The target is a STAS domain-containing protein from Streptomycetaceae.

Target sequence: MLITTTIDDGAAVISPRGEIDFDALPGLLAAARELPQSVTQVTWDLRQALFMDIAGLHLLIQQRLACLDTDRTLTVTGLSQQPLRLIRLAQQLFPAGDWGDFLPGGLWATAA

Starting nanobody (VHH), numbered sequentially along the chain: QVQLQESGGGLVQPGGSLRLSCAASGFTFSDYAMSWVRQAPGEGREWVSSINHNGSVTWYADSVKGRFTIARDNVKNTLYLLMDSLKSDDTAVYYCAKDDLSYRGGSPVYWGQGTQVTVSS

In silico complex, binder last:
């Protein structure tokens, strides 16, 4: 798993490359936790993360909580077909998770 | 404090069956989704299956679909994995995981100490 973080004027873009699984999750969470306090905007660019398992759902939920707690905006972009299918399944498995917010047109996503 | 204790692993021949159990304490078991995750020697952790808080929805990795069954008993605070048609590729340590994906506030994933399953060819 390669993780690239760029920060420009309070806007951070975290770009993982590889599979988002439980082995990758600690490094992904650390990348977000290590962002300077001056960061007010967090974007997860998932264009190069073509596969995720349930650990990817944990990342999304944790990042929603962390950004709300630190008064940061959260944007998730570049969801491929497999991650989108997983998020739609999460609506059935975990209906209280407001997973529609991460889908196209949702609160945390950019329009496709 | 969250405590998860897996049991029921062992040595089995290919095609055999095992039933894994996970005793849960330190939290309200019936409020949370639960998962099974496995780790083969020298490899990363692989998600196996999940079950929602009341057992009405289950989900399986493609590698175990049709062979494994996840179940829960919210009276006994116990999670189960029924494994049929076992293959040598199923050899791993199996971990029970407390999963908080049904709650917006998300807490860390908690892991048990694991139970060894060995399928000898």
């Amino acid at each position: 798993m390669l993780i690239t973080t760029t920060i420009d004027d309070g806007a951070a873009v975290i770009s993982p490359r590889g599979e988002i699984d439980f082995d990758a999750l600690p490094g992904l969470l650390a990348a977000a936790r290590e962002l300077p306090q001056s960061v007010t905007q967090v974007t997860w660019d998932l264009r190069q993360a073509l596969f995720m398992d349930i650990a990817g759902l944990h990342l999304l939920i944790q990042q929603r909580l962390a950004c709300l707690d630190t008064d940061r905006t959260l944007t998730v972009t570049g969801l491929s077909q497999q991650p989108l299918r997983l998020i739609r399944l999460a609506q059935q498995l975990f209906p209280a998770g407001d997973w529609g917010d991460f889908l196209p047109g949702g609160l945390w996503a950019t329009a496709a | 404090q969250v405590q998860l204790q897996e049991s029921g692993g062992g040595l089995v021949q290919p095609g055999g069956s095992l039933r894994l159990s996970c005793a849960a304490s330190g939290f309200t078991f019936s409020d949370y989704a639960m998962s099974w995750v496995r780790q083969a020697p020298g490899e990363g952790r692989e998600w196996v299956s999940s079950i929602n808080h009341n057992g009405s929805v289950t989900w399986y990795a493609d590698s175990v679909k049709g062979r494994f069954t996840i179940a829960r008993d919210n009276v006994k605070n116990t999670l189960y994995l029924l494994m049929d048609s076992l293959k040598s590729d199923d050899t791993a340590v199996y971990y029970c995981a407390k999963d908080d994906l049904s709650y917006r506030g998300g807490s860390p994933v908690y892991w048990g100490q694991g139970t060894q399953v060995t399928v000898s060819s």

All structures here are computed models of the binder with its target, and the outcomes drawn from them are predictions, not measurements.

## Design 1: N52→W, V57→Y

Two CDR2 residues of the binder become large aromatics. Neither has contacts to assign, because the starting design, which is the first incumbent, has no reliable pose on the target. The pair is expected to reduce affinity. The variant cannot be placed with confidence either, so contacts offer no explanation.

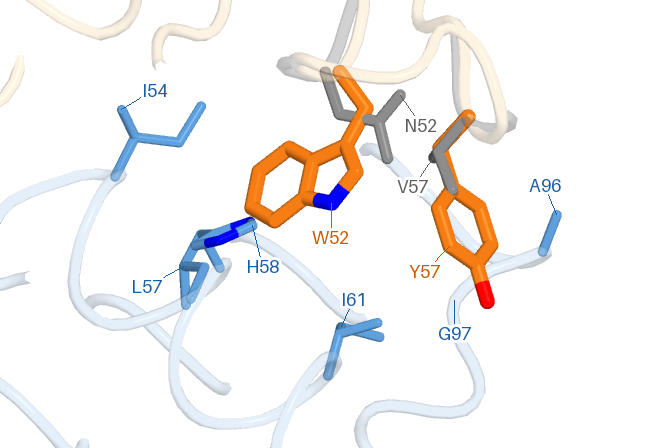
N52→W and V57→Y near target I54, L57, H58 and I61, with the old binder laid onto the new pose, old side chains gray, new ones orange and target residues blue. These views use one predicted model apiece and draw its polar contacts as dashes; the text follows the consensus of the predictions, so the two can differ.

## Design 2: V57→Y, D99→N, L101→T

The binder's CDR2 tyrosine now comes with two CDR3 mutations, one removing a negative charge and one making a leucine smaller and more polar. The old residues have no known partners. This combination is predicted to be harmful. Its pose stays uncertain, and the three effects cannot be separated.

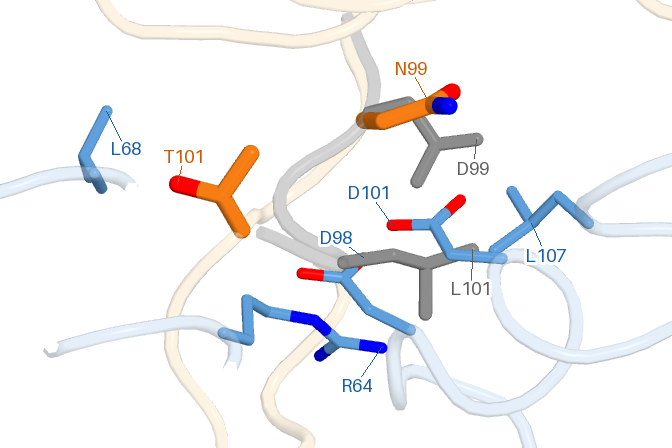
L101→T and D99→N near target R64, L68 and D98, with the old binder laid onto the new pose.

## Design 3: V57→T, G106→L

Binder V57 becomes a polar residue of similar shape, and the flexible G106 in CDR3 gains a hydrophobic side chain. Neither starts with defined contacts. Together the mutations are expected to hurt. No dependable binding mode emerges to show why.

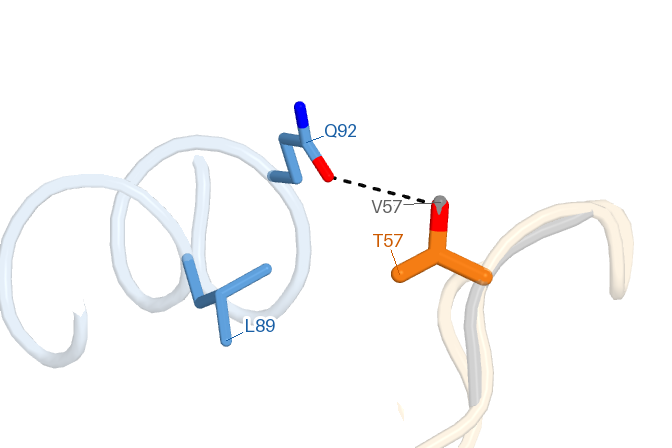
V57→T near target L89 and Q92, with the old binder laid onto the new pose.

## Design 4: A33→W

In the binder's CDR1, A33, also without assigned contacts, trades its methyl group for an indole. Tryptophan here is predicted to be harmful, and the starting design remains the incumbent. The ring may be too bulky, though the model is too uncertain to show a clash.

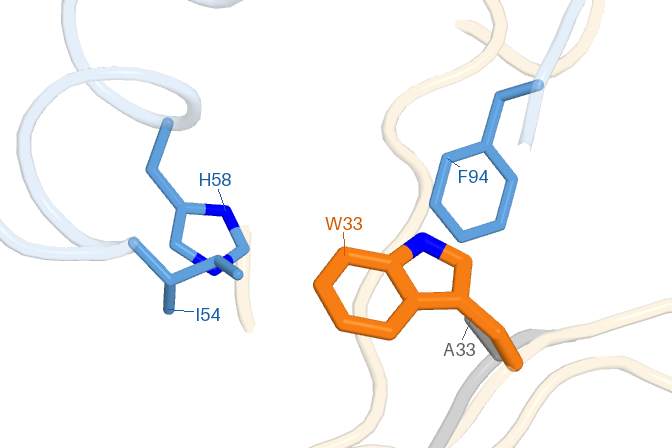
A33→W with target I54, H58 and F94.

## Design 5: L101→F

Binder L101 in CDR3, which has no established partner, changes from aliphatic to aromatic. The mutation is expected to enhance affinity greatly, and this design becomes the incumbent.

The binder now takes a well-defined pose, with F101 nestled against target I54, L57, H58, I61, F94 and W99. This mostly hydrophobic patch combines one face of a helix with nearby aromatic residues. Leucine is hydrophobic too, so the likely advantage is shape: a broad, rigid ring can cover more of the patch and meet the target's own rings.

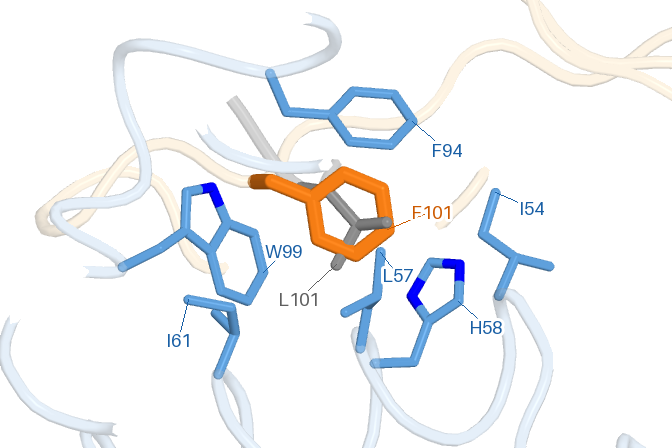
L101→F with target I54, L57, H58, I61, F94 and W99.

## Design 6: Y103→N, G106→L, V109→H

All three mutations lie in the binder's CDR3. Y103 rests against target R64 and D98 and forms a backbone-to-backbone hydrogen bond with target A96. Binder G106 grazes target L65, and binder V109 leans on target H58. The set is expected to reduce affinity.

Binder L106 now meets target Q62, while H109 contacts target F22 and hydrogen-bonds to the target H58 it lies against. N103, however, only brushes target L65. Losing the tyrosine's contacts may outweigh the additions, or the loop may need glycine's flexibility at 106.

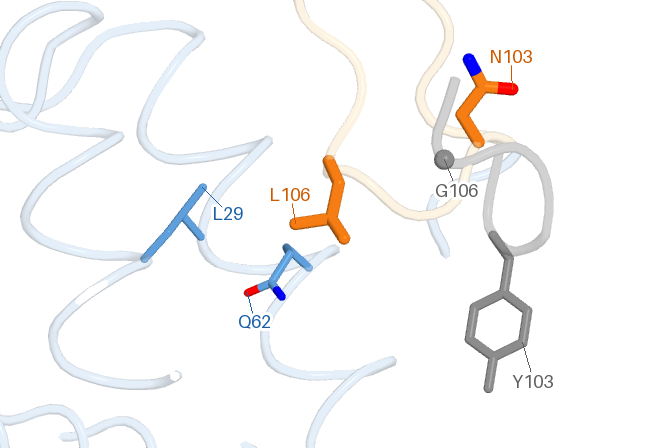
Y103→N and G106→L near target L29 and Q62, with the old binder laid onto the new pose.

## Design 7: F101→V, S102→E

Binder F101, seated in the hydrophobic patch, shrinks to valine. Its neighbor S102, in light contact with target I61 and A96, becomes acidic. The pair is predicted to be very harmful, and the model no longer settles on a pose. Valine is probably too short to replace the ring, in keeping with design 5, although a new charge beside the patch could contribute.

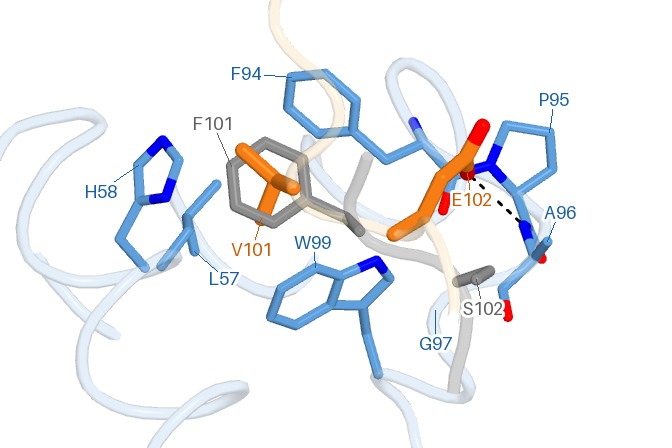
F101→V and S102→E with target L57, H58, F94, A96 and W99.

## Design 8: A33→V

Binder A33 sits against F94 in a target loop, and valine adds just two methyl groups. That is expected to hurt badly. The defined pose disappears, suggesting a close fit with no room for a branched side chain. The tryptophan in design 4 points the same way.

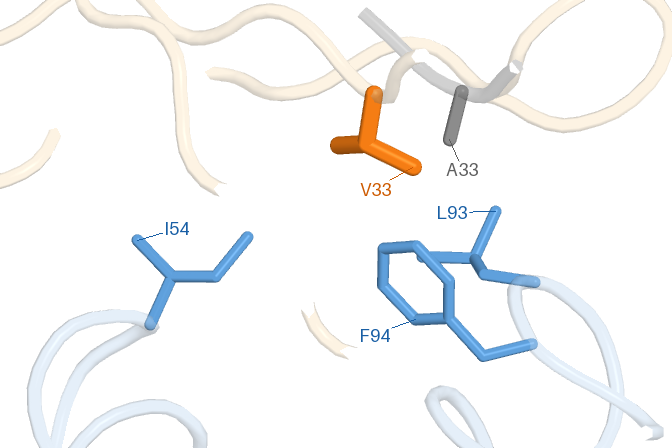
A33→V with target I54, L93 and F94.

## Design 9: S35→T, Y103→I

Binder S35 in CDR1 only just reaches target I54, while binder Y103 lies against target R64 and D98 and bonds to the backbone of target A96. Changing both is predicted to be helpful, and the new incumbent carries T35, F101 and I103.

T35 makes fuller contact with target I54, plausibly through its added methyl group. I103 keeps only the contact with target D98, but binder F101 gains a backbone hydrogen bond with target G97. These gains may outweigh what the tyrosine supplied, though neither mutation can be credited alone.

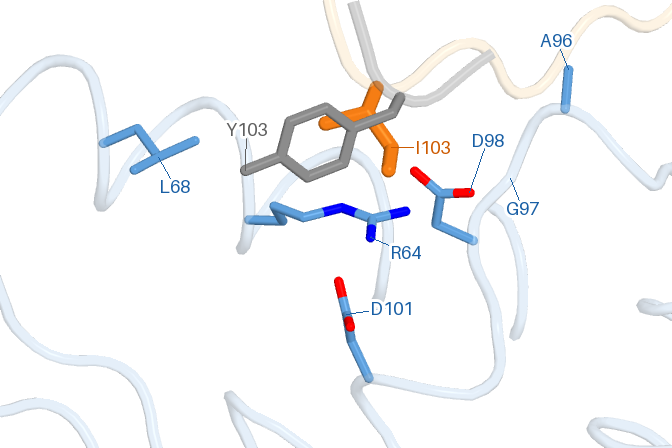
Y103→I with target R64, A96, G97 and D98.

## Design 10: D99→F, V109→F

Two binder CDR3 residues beside target H58 become phenylalanine: D99, which hydrogen-bonds to it, and V109, which now only skims it. The mutations are expected to reduce affinity sharply.

F99 lies against target F22 and I54, F109 against target H58, and binder S50 reaches target L93. However, the hydrogen bond to H58 goes, as do binder F101's bond to target G97 and binder I103's contact with target D98. Two new rings may shift CDR3 enough to loosen its hold on that target loop.

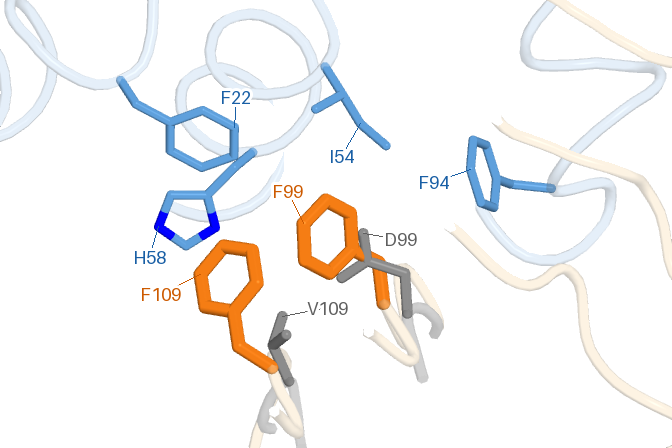
D99→F and V109→F with target F22, I54, H58 and F94.

## Design 11: V57→T, D99→F, I103→R

In the incumbent, V57 contacts target Q92 and L93, D99 bonds to target H58, and I103 rests on target D98. Replacing all three is expected to hurt severely.

The binder adopts a different pose, with T57 on target F22, F99 on target I54 and L93, and R103 without a lasting partner. Arginine could in principle pair with target D98, but no such pair appears. Repulsion from target R64, or poorer hydrophobic contact at binder position 57, may disfavor the earlier pose.

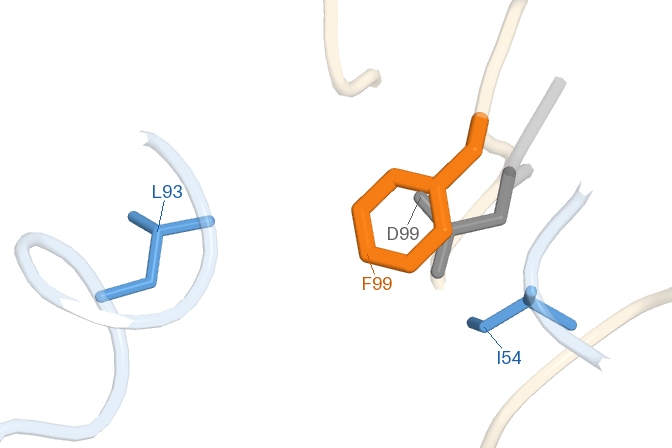
D99→F near target I54 and L93, with the old binder laid onto the new pose.

## Design 12: D99→F, I103→Y, V109→F

Binder D99 and V109, both beside target H58, again become phenylalanines, and I103, on target D98, returns to tyrosine. The trio is predicted to be harmful, so design 9 stays the incumbent.

Y103 recovers its contact with target R64 and its backbone bond to target A96. F99 meets target F22 and I54, and F109 meets target F22 and H58. Binder W111 also reaches target F22, and binder S50 reaches target L93. The predicted loss is smaller than in design 10, which differs only at 103, so tyrosine appears to suit this background. The added contacts do not explain the remaining deficit.

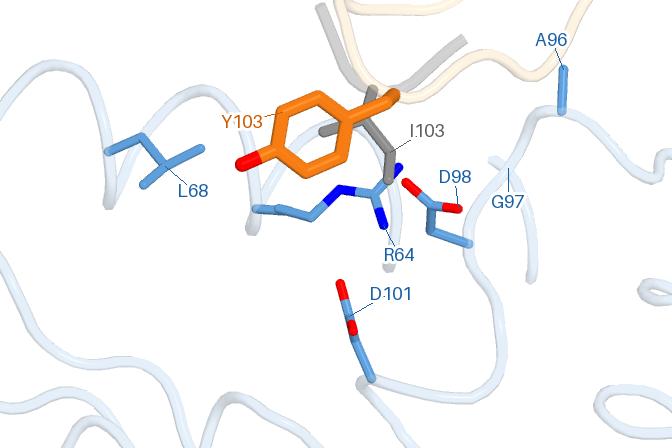
I103→Y with target R64, A96, G97 and D98.

## Design 13: D99→F, I103→Y, G105→I

Binder D99, bonded to target H58, and I103, against target D98, change as in design 12. V109 stays, and G105, a CDR3 residue with no persistent target contact, becomes isoleucine. This combination is expected to enhance affinity, and all three mutations pass into the incumbent.

F99 settles against target F22 and I54, and Y103 against target R64 and D98. Binder S107 gains contact with target H58, and binder W111 with target F22. I105 merely grazes target L65, so any benefit from it may lie in shaping the loop. The advantage over design 12 could come from adding I105, from avoiding a ring at 109, or from both.

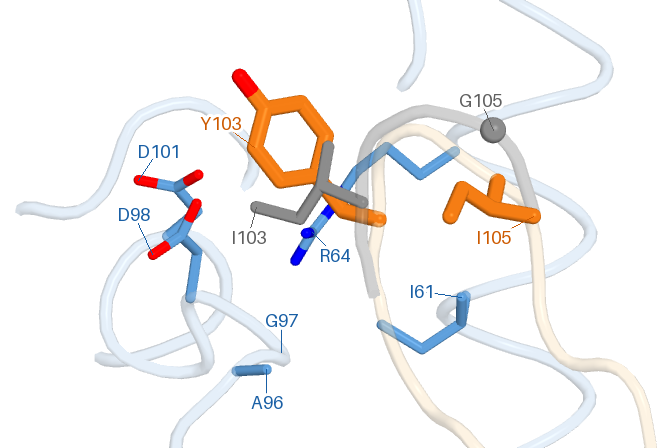
I103→Y and G105→I with target I61, R64, A96 and D98.

## Design 14: F99→V

Binder F99, which spans target F22 and I54, is shortened to valine. This single mutation is predicted to be highly harmful. V99 holds no stable contact with the target, which suggests that hydrophobicity is not enough here without the ring's reach.

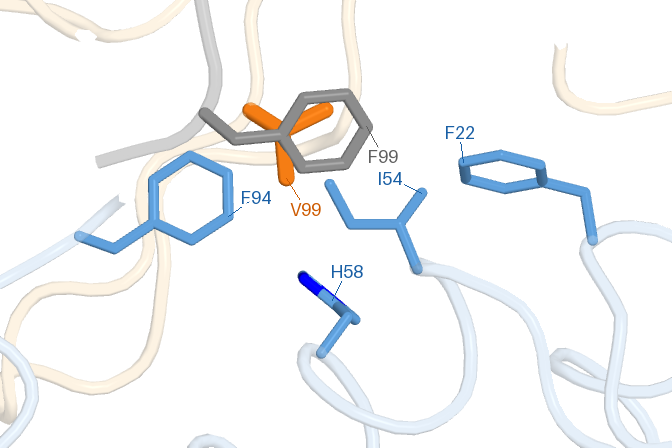
F99→V with target F22, I54, H58 and F94.

## Design 15: A33→I, F99→K, F101→Y

Binder A33, against target F94, grows larger, and F99, on target F22 and I54, becomes charged. Binder F101, in the hydrophobic patch and backbone-bonded to target G97, gains a hydroxyl. Together they are expected to reduce affinity steeply.

No trustworthy pose remains. Crowding at 33 and loss of the ring at 99 would echo designs 8 and 14. Burying a hydroxyl at 101 may also be costly, but that mutation is not tested alone.

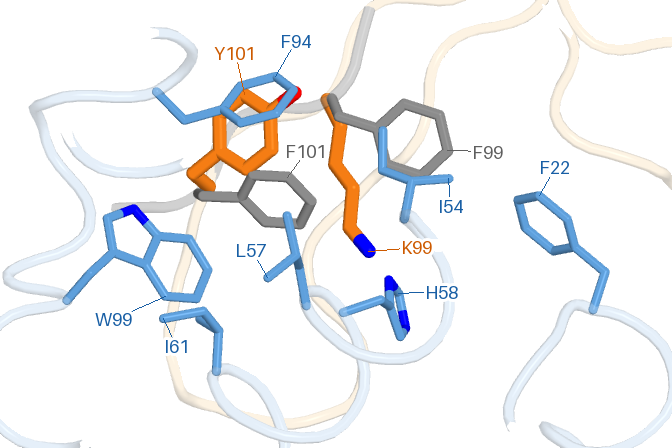
F101→Y and F99→K near target F22, I54, H58, F94 and W99, with the variant laid onto the earlier design's pose.

## Design 16: Y103→D

Binder Y103, lying against target R64 and D98, becomes a short acidic residue. The swap is expected to hurt a great deal. The binder moves to another pose, where D103 makes only glancing contact with target R85. Aspartate probably offers too little packing surface, and it may also be repelled by target D98.

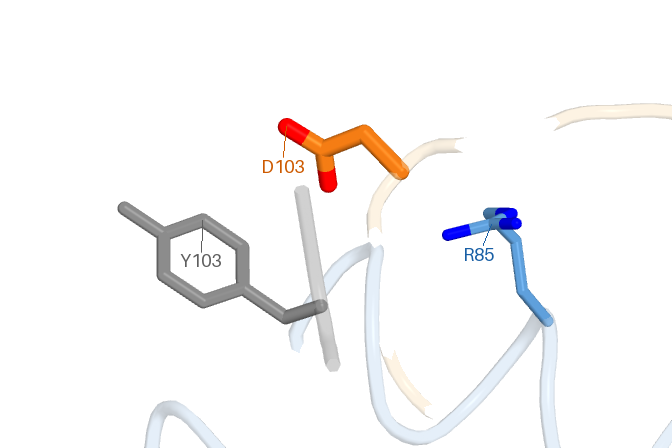
Y103→D near target R85, with the old binder laid onto the new pose.

## The top-ranked design

Design 13 ranks best overall. It differs from the start by S35→T, D99→F, L101→F and G105→I, which together are expected to enhance affinity greatly, and its interface is modeled with confidence.

Sequence: QVQLQESGGGLVQPGGSLRLSCAASGFTFSDYAMTWVRQAPGEGREWVSSINHNGSVTWYADSVKGRFTIARDNVKNTLYLLMDSLKSDDTAVYYCAKFDFSYRIGSPVYWGQGTQVTVSS

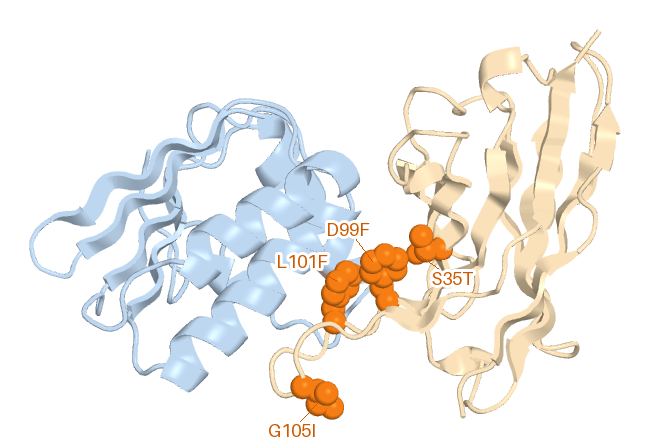
The whole complex, with the target pale blue, the binder pale orange and the side chains that differ from the start as orange spheres.

## What this target wants from a binder

The predictions favor a binder that covers the hydrophobic surface around target I54 with two CDR3 phenylalanines. F101 occupies the patch formed by target I54, L57, H58, I61, F94 and W99, and F99 bridges target F22 and I54. Single mutations support each ring over a smaller aliphatic side chain, though introducing F99 is favorable only in design 13's combination.

In CDR1, the models prefer small residues: alanine at 33 against target F94, and threonine at 35 against target I54, the latter never tested alone. Binder position 103 appears to need an uncharged side chain with ample packing surface beside target D98, such as tyrosine or isoleucine.

Unchanged residues complete the interface. Binder V37, R45 and W111 gather around target F22, and binder W47 and W59 cover target D53 and I54. Binder N52, V57 and W59 meet the helix bearing target L93, while binder S107 hydrogen-bonds to target H58.

The predictions disfavor more bulk at binder position 33, smaller residues in place of either phenylalanine, and aspartate at 103. Every design that alters binder V57, G106 or V109 also ranks lower, though always with other mutations present. Extra contacts alone do not ensure better predicted affinity, particularly when existing CDR3 contacts are lost.